Q: The target is a TonB C-terminal domain-containing protein from Acidithiobacillus, possibly just one domain of it: MPPAPVTPPPPTPAPAPPAPVYSGIGAYGSGARSQVKRNLRISAIIKRLHLHGTVVVSFRVSPGGGKAFTVRVVGGTSNPLIRRAALRALSATAFPAYTSTMPNKALTFTVPIEIS

The starting binder is an antibody Fv, numbered sequentially along each chain: VH: EVQLQQSGPELVQPGASVKISCKTSGYDYDDYTLHWVKQSHGKSLEWIGGINTDYGYASYKQSFKDKATLTVDKSSSTAYMELNSLTSEDSAVYYCATELFRYWGQGTLVTVSA VL: DILLTQSPAILSVSPGERVSFSCRASQSIEKMLHWFQQRINGSPRLLIEYAKILRSGIPSRFSGSGSGTDFTLTINSVESEDIADYYCQQVKGNVYTFGSGTKLEIK

Co-folded model of the target and the binder:
Amino acid sequence: MPPAPVTPPPPTPAPAPPAPVYSGIGAYGSGARSQVKRNLRISAIIKRLHLHGTVVVSFRVSPGGGKAFTVRVVGGTSNPLIRRAALRALSATAFPAYTSTMPNKALTFTVPIEIS
Amino acid sequence: EVQLQQSGPELVQPGASVKISCKTSGYDYDDYTLHWVKQSHGKSLEWIGGINTDYGYASYKQSFKDKATLTVDKSSSTAYMELNSLTSEDSAVYYCATELFRYWGQGTLVTVSA
Amino acid sequence: DILLTQSPAILSVSPGERVSFSCRASQSIEKMLHWFQQRINGSPRLLIEYAKILRSGIPSRFSGSGSGTDFTLTINSVESEDIADYYCQQVKGNVYTFGSGTKLEIK
Repeated sequence: MPPAPVTPPPPTPAPAPPAPVYSGIGAYGSGARSQVKRNLRISAIIKRLHLHGTVVVSFRVSPGGGKAFTVRVVGGTSNPLIRRAALRALSATAFPAYTSTMPNKALTFTVPIEIS
Repeated sequence: EVQLQQSGPELVQPGASVKISCKTSGYDYDDYTLHWVKQSHGKSLEWIGGINTDYGYASYKQSFKDKATLTVDKSSSTAYMELNSLTSEDSAVYYCATELFRYWGQGTLVTVSA
Repeated sequence: DILLTQSPAILSVSPGERVSFSCRASQSIEKMLHWFQQRINGSPRLLIEYAKILRSGIPSRFSGSGSGTDFTLTINSVESEDIADYYCQQVKGNVYTFGSGTKLEIK
């Protein structure tokens, strides 16, 4: 018969939770760009004049989704018709909530929006 | 003007670790992604991963997940990449680059030799 | 991962000539492609972003074209300072990949 231990060793502290490992940010950004592109409304003058160009936009989205904020144009064409189309599409877009693997903080996304 | 200043060259033994720094100056805001890129001698560029400098969130190319660890010290605007368990395959120049890849550091040469 | 194939590996031209660099993607990347110059002992330098947008400070002799899978960087009149390696990079995916590069030599 094994002898009973006098005192058990102090309990080992529970392992610290692993540091947060985030994923899905890139996929969210690609989806966000696609959503903005789906909300593009190409005006009659853009079509008639066969205008096209790319606008590079930077914006933030909260973890709960919704409308973008801190919107900035950071590159691409200076053509005001093309810029306005891209910015209007962005303002018309309501983004989904982040997935559970993403950070619980507002993130900045920078995407090119092509108008053809 | 945006500038990225990297730490100096490293000569290290196989099996060791090395930590490379990249200090950014001249940005108007602190919520951006900093990328790390490997270039072996005579070879193309290979993206390692990127880290958000405000929140410290990193993503990695699959082949570098167990090799590289990206961190950031927001108070000093300095990002770090640690490479572990070094082998001769890790000998390369390592660059940091800003979001959109518009600005690049000068590169850090890591030489792994017995 | 999206594979980028650059051809040829070496371009050898005379000063003042027009030269074109080819980059082909293994799947459509729309216009999500960058071009870089790297001189000997230098860091990569962004020339063209998103296939066609000339980066600030880059001479107008550089231009980019293409969409989908086939992309071209063009120097319309090569100068001696253009001796370098040229790389394309895709930024469509979550893993950014580079081409193998094309070396530009001056005859």

How does it sit?

A: Every structure and effect on binding here is computed, with nothing measured in an assay. The heavy chain lies across the target's strands. Heavy Asp31 and Tyr55 engage target Arg60, heavy Glu99 and Leu100 meet Thr110, and heavy Tyr57 rests against Tyr22, Pro103 and Leu107. Light Glu30 pairs with target Arg33 and Lys37, light Lys31 pairs with Glu114, and light Met32 and Tyr50 flank Pro112. This design is the baseline until a mutant improves on it.

Q: After heavy Y57W and light N94M, how well does it bind?

A: Probably far less well. Heavy Tyr57 in CDR-H2 fits against target Tyr22, Pro103 and Leu107, while light Asn94 in CDR-L3 touches Gly26. Tryptophan may be too bulky, but the mutant has no reliable pose to show which mutation matters. The baseline stands.

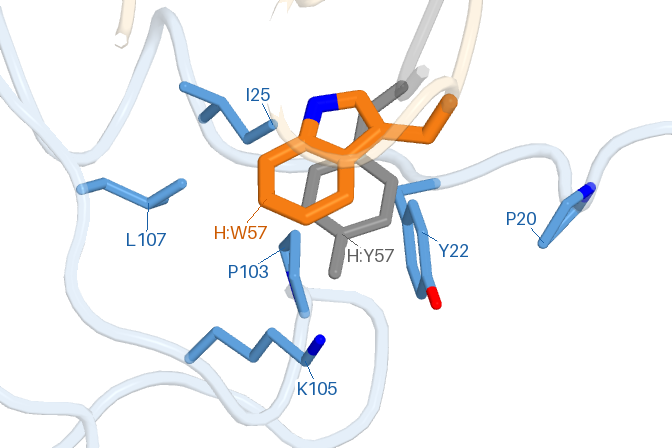
Heavy Y57W near target Tyr22, Pro103 and Leu107, with the old side chain gray, the new one orange and target residues blue. The close-ups each come from a single predicted structure, whose polar contacts are dashed; only those that persist from model to model count as bonds in the text.

Q: Could heavy D31I with light Y50I cost the binder some grip?

A: Yes, the predicted grip loosens greatly, and no dependable pose emerges. Isoleucine cannot reproduce the salt bridge from heavy Asp31, in CDR-H1, to target Arg60, or its side-chain hydrogen bonding. In CDR-L2, it also removes the light Tyr50 ring that covers target Val56 and Pro112. Neither mutation is kept.

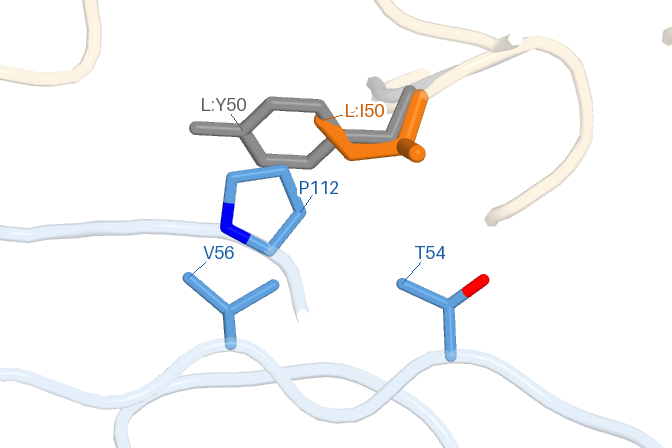
Light Y50I overlaid on the earlier pose, near target Thr54, Val56 and Pro112.

Q: True or false: heavy Y57E with light E30T changes binding very little.

A: False; modelled binding deteriorates sharply, leaving the pose uncertain. Glutamate brings charge to heavy 57's largely nonpolar surroundings, and threonine removes the CDR-L1 acid that pairs with target Arg33 and Lys37. Either could be costly, and both are dropped.

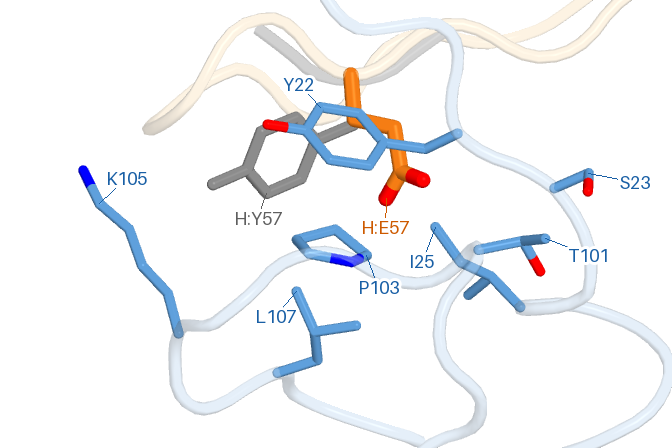
Heavy Y57E overlaid on the earlier pose, near target Tyr22, Pro103 and Leu107.

Q: How does it fare with heavy Y57F and light G93N?

A: Probably far better. Heavy Phe57 keeps the contacts with target Tyr22, Pro103 and Leu107 and adds Ile25, on a helix. Shedding the hydroxyl plausibly suits this greasy patch. Light 93 in CDR-L3 has no lasting target contact before or after, though an indirect effect is possible. This mutant becomes the baseline.

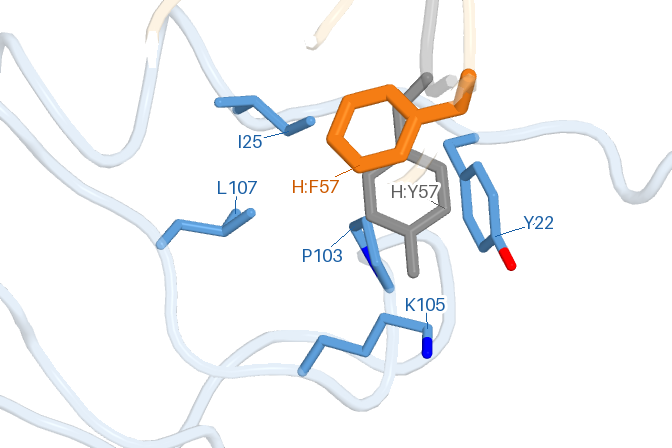
Heavy Y57F with target Tyr22, Ile25, Pro103 and Leu107.

Q: Could heavy D31N and Y55E weaken the hold?

A: Yes, the computed hold is much weaker. Heavy Asn31 retains the hydrogen bond to target Thr108 but loses the salt bridge to Arg60. Heavy Glu55 in CDR-H2 forms its own bridge to Arg60 and still touches Lys105, yet gives up tyrosine's contacts with Leu107 and the Ala106 backbone. Heavy Tyr29 also leaves target Arg72, and heavy Phe57 leaves Ile25. A new backbone hydrogen bond from light Lys92 to target Ser30 apparently cannot compensate, so the baseline stays.

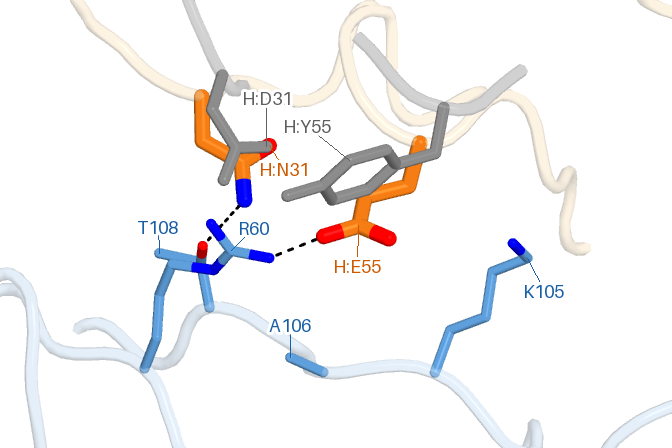
Heavy Y55E and D31N near target Arg60, Lys105, Ala106 and Thr108, with the old binder overlaid on the new pose.

Q: True or false: heavy D31E with light I53K makes little difference.

A: False; predicted binding falls steeply, with no trustworthy pose. Glutamate preserves heavy 31's charge, but its extra length may misplace it between target Arg60 and Thr108. Lysine puts a charge where light Ile53, in CDR-L2, nestles against target Thr54 and Gly76. The pair is discarded.

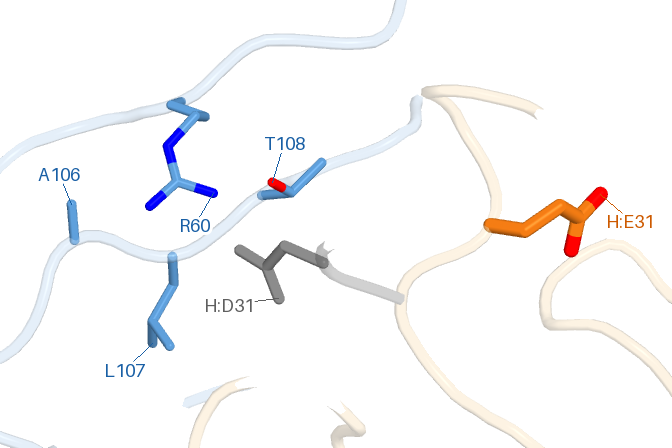
Heavy D31E overlaid on the earlier pose, near target Arg60 and Thr108.

Q: After heavy D31T and Y55E, how well does it bind?

A: Probably much less well, and its placement is unresolved. Threonine cannot form a salt bridge with target Arg60, and glutamate again removes the ring lying against Lys105 and Leu107. Both Y55E mutants fare poorly, but both also alter heavy Asp31, so the causes remain entangled. The baseline holds.

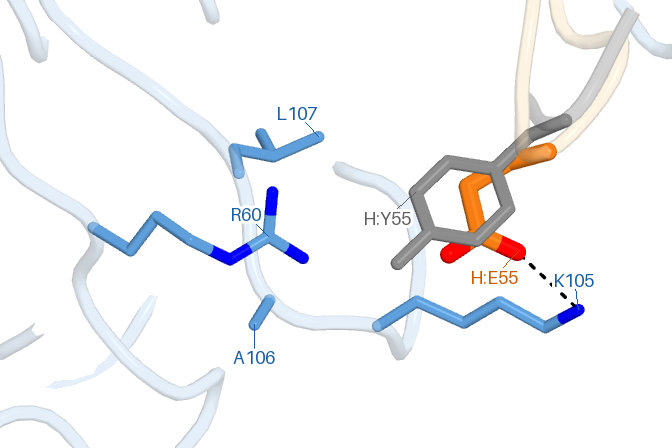
Heavy Y55E beside target Arg60, Lys105, Ala106 and Leu107.

Q: Could heavy F57M and R102V loosen the grip?

A: Yes, markedly, in the prediction, and no convincing pose remains. Methionine is nonpolar but lacks the flat face that heavy Phe57 offers target Tyr22, Ile25, Pro103 and Leu107. Valine's side chain cannot replace the hydrogen bond from heavy Arg102, in CDR-H3, to the target's Val74 backbone. Neither carries forward.

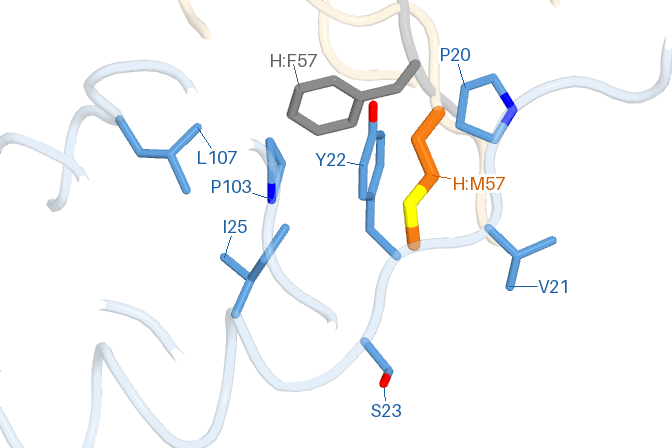
Heavy F57M among target Tyr22, Ile25, Pro103 and Leu107.

Q: True or false: heavy E99R with light K92F leaves binding much the same.

A: False; modelled binding improves. In CDR-H3, heavy Glu99 only grazes target Thr110 in the baseline, whereas the longer arginine hydrogen-bonds to it and lies against Thr108. In CDR-L3, light Lys92 has no stable contact, while Phe92 leans on target Arg33 and makes a backbone hydrogen bond to Ser30. Light Glu30 also regains target Lys37, and light Met32 regains Arg33. Either mutation may contribute, and both enter the baseline.

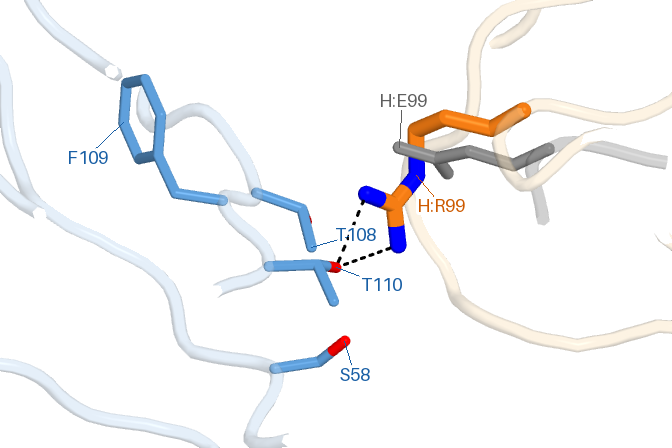
Heavy E99R with target Ser58, Thr108 and Thr110.

Q: What is binding like after heavy Y29P and L100P?

A: Probably far weaker, without a credible pose. Heavy Tyr29 in CDR-H1 now rests on target Val74, and heavy Leu100 in CDR-H3 on Thr110. Prolines shorten both side chains and constrain the backbone, which could distort either loop. The baseline is unchanged.

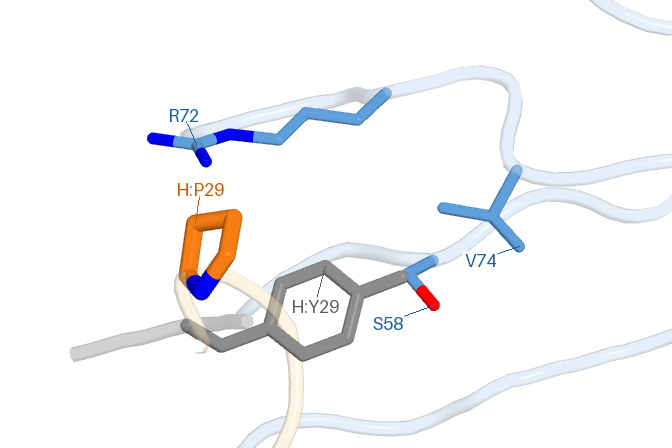
Heavy Y29P overlaid on the earlier pose, near target Arg72 and Val74.

Q: Could heavy D31W and R99Y cost some grip?

A: No, the predicted grip stays about as before. Heavy Asp31 now contacts target Thr108 without bridging to Arg60, and Trp31 makes no persistent contact. Heavy Tyr99 merely brushes target Thr108, Phe109 and Thr110, losing arginine's hydrogen bond. The contacts do not explain why these losses are tolerated. With no gain, the baseline stays.

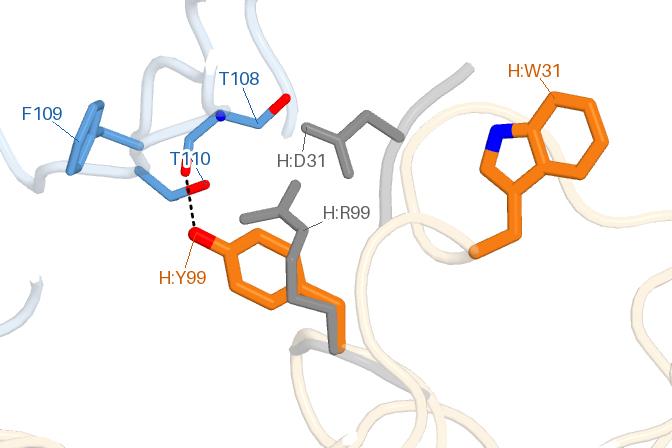
Heavy D31W and R99Y near target Thr108, Phe109 and Thr110, with the old binder overlaid on the new pose.

Q: True or false: heavy Y29H with R102V has little effect.

A: False; computed binding deteriorates badly, and the pose is in doubt. Histidine offers target Val74 a smaller, more polar ring, while valine again removes the arginine that bonds to its backbone. Both mutations could loosen the same stretch of strand, and neither is retained.

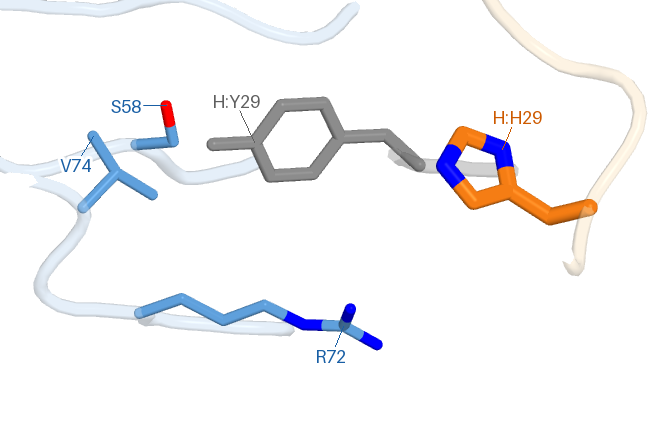
Heavy Y29H overlaid on the earlier pose, near target Arg72 and Val74.

Q: After heavy L100M and light I53W, how well does it bind?

A: Probably far worse, with no settled pose. Methionine replaces the branched leucine against target Thr110, and tryptophan may crowd Thr54 and Gly76. Staying hydrophobic seems insufficient at one or both sites. The baseline remains.

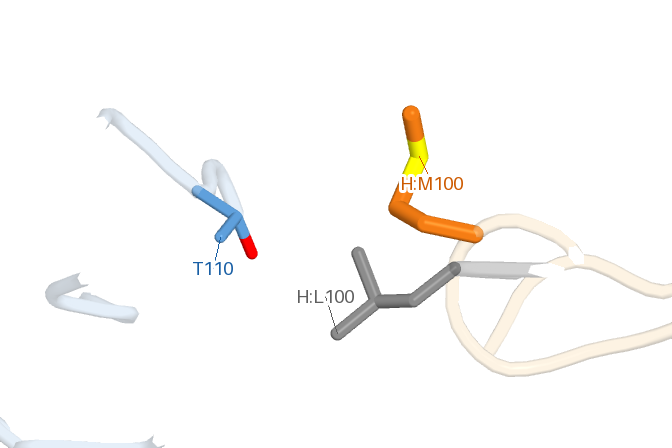
Heavy L100M overlaid on the earlier pose, beside target Thr110.

Q: Could heavy Y29D and R99E weaken the hold?

A: Yes, the modelled hold weakens. Heavy Asp29 trades packing on target Val74 for a salt bridge to Arg72. Heavy Glu99 loses the hydrogen bond to target Thr110 and only skims it and Thr108. The new charge pair seems not to repay these losses, so both mutations are dropped.

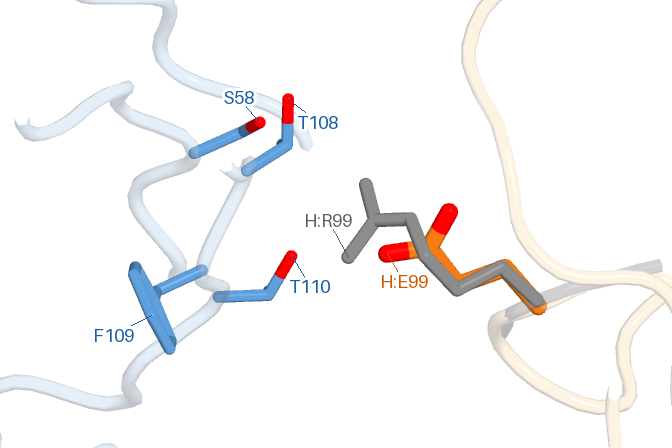
Heavy R99E with target Ser58, Thr108 and Thr110.

Q: True or false: heavy D54E with light A51T changes binding very little.

A: False; predicted binding improves. Heavy Asp54 in CDR-H2 has no consistent target contact, but glutamate, one carbon longer, forms a salt bridge with target Arg60. Heavy Asp30 also gains packing and a salt bridge with target Arg72, although light Glu30 loses Lys37. Light 51 in CDR-L2 makes no steady contact either way. The added reach is a plausible cause, though not isolated. This is the new baseline.

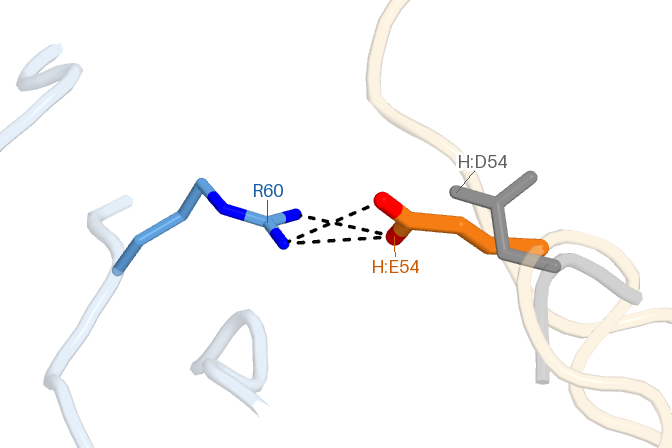
Heavy D54E beside target Arg60.

Q: How does it bind with heavy E54Y and light M32A?

A: Probably much more weakly, and the pose cannot be trusted. Tyrosine removes the charge pairing with target Arg60, while alanine strips away most of the CDR-L1 methionine that packs against Arg33 and Pro112. The baseline is kept.

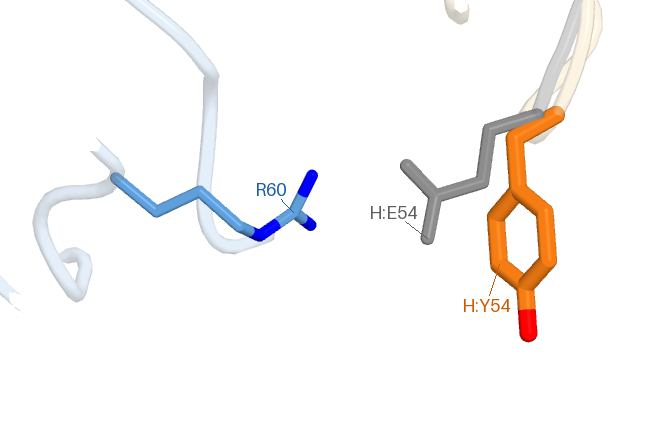
Heavy E54Y overlaid on the earlier pose, beside target Arg60.

Q: Which design comes out best overall?

A: The one carrying heavy D54E, Y57F and E99R with light A51T, K92F and G93N. Its interface is confidently modelled, and it is predicted to bind far better than the start: VH: EVQLQQSGPELVQPGASVKISCKTSGYDYDDYTLHWVKQSHGKSLEWIGGINTEYGFASYKQSFKDKATLTVDKSSSTAYMELNSLTSEDSAVYYCATRLFRYWGQGTLVTVSA VL: DILLTQSPAILSVSPGERVSFSCRASQSIEKMLHWFQQRINGSPRLLIEYTKILRSGIPSRFSGSGSGTDFTLTINSVESEDIADYYCQQVFNNVYTFGSGTKLEIK

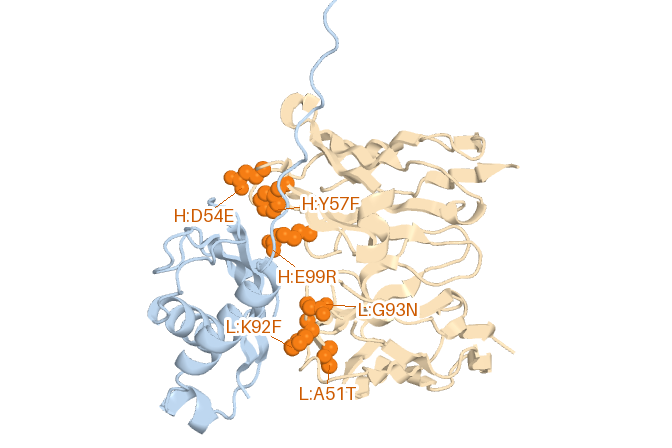
The final complex, target pale blue and binder pale orange, with side chains that differ from the start as orange spheres.

Q: What does this target want from a binder?

A: The predictions favor phenylalanine at heavy 57 against target Tyr22, Ile25, Pro103 and Leu107, with heavy Tyr55 alongside, covering Lys105 and Leu107 and hydrogen-bonding to Arg60. They favor charges that reach their partners: heavy Glu54 to target Arg60, heavy Asp30 to Arg72, light Glu30 to Arg33, and light Lys31 and Lys52 to Glu114.

Along the strands, heavy Arg99 hydrogen-bonds to target Ser58 and Thr110, and heavy Arg102 to the Val74 backbone. Snug packing comes from heavy Leu100 on target Thr110, light Met32 and Tyr50 around Pro112, and light Ile53 on Thr54 and Gly76. Light Phe92 meets target Ser30 through its backbone.

Mutants that put extra bulk or charge at heavy 57 or light 53, remove contacting rings, introduce loop prolines or lose heavy Arg102 all fare poorly in the predictions. Since every mutation comes paired with another, these are cautions about combinations, and no single residue's share is established.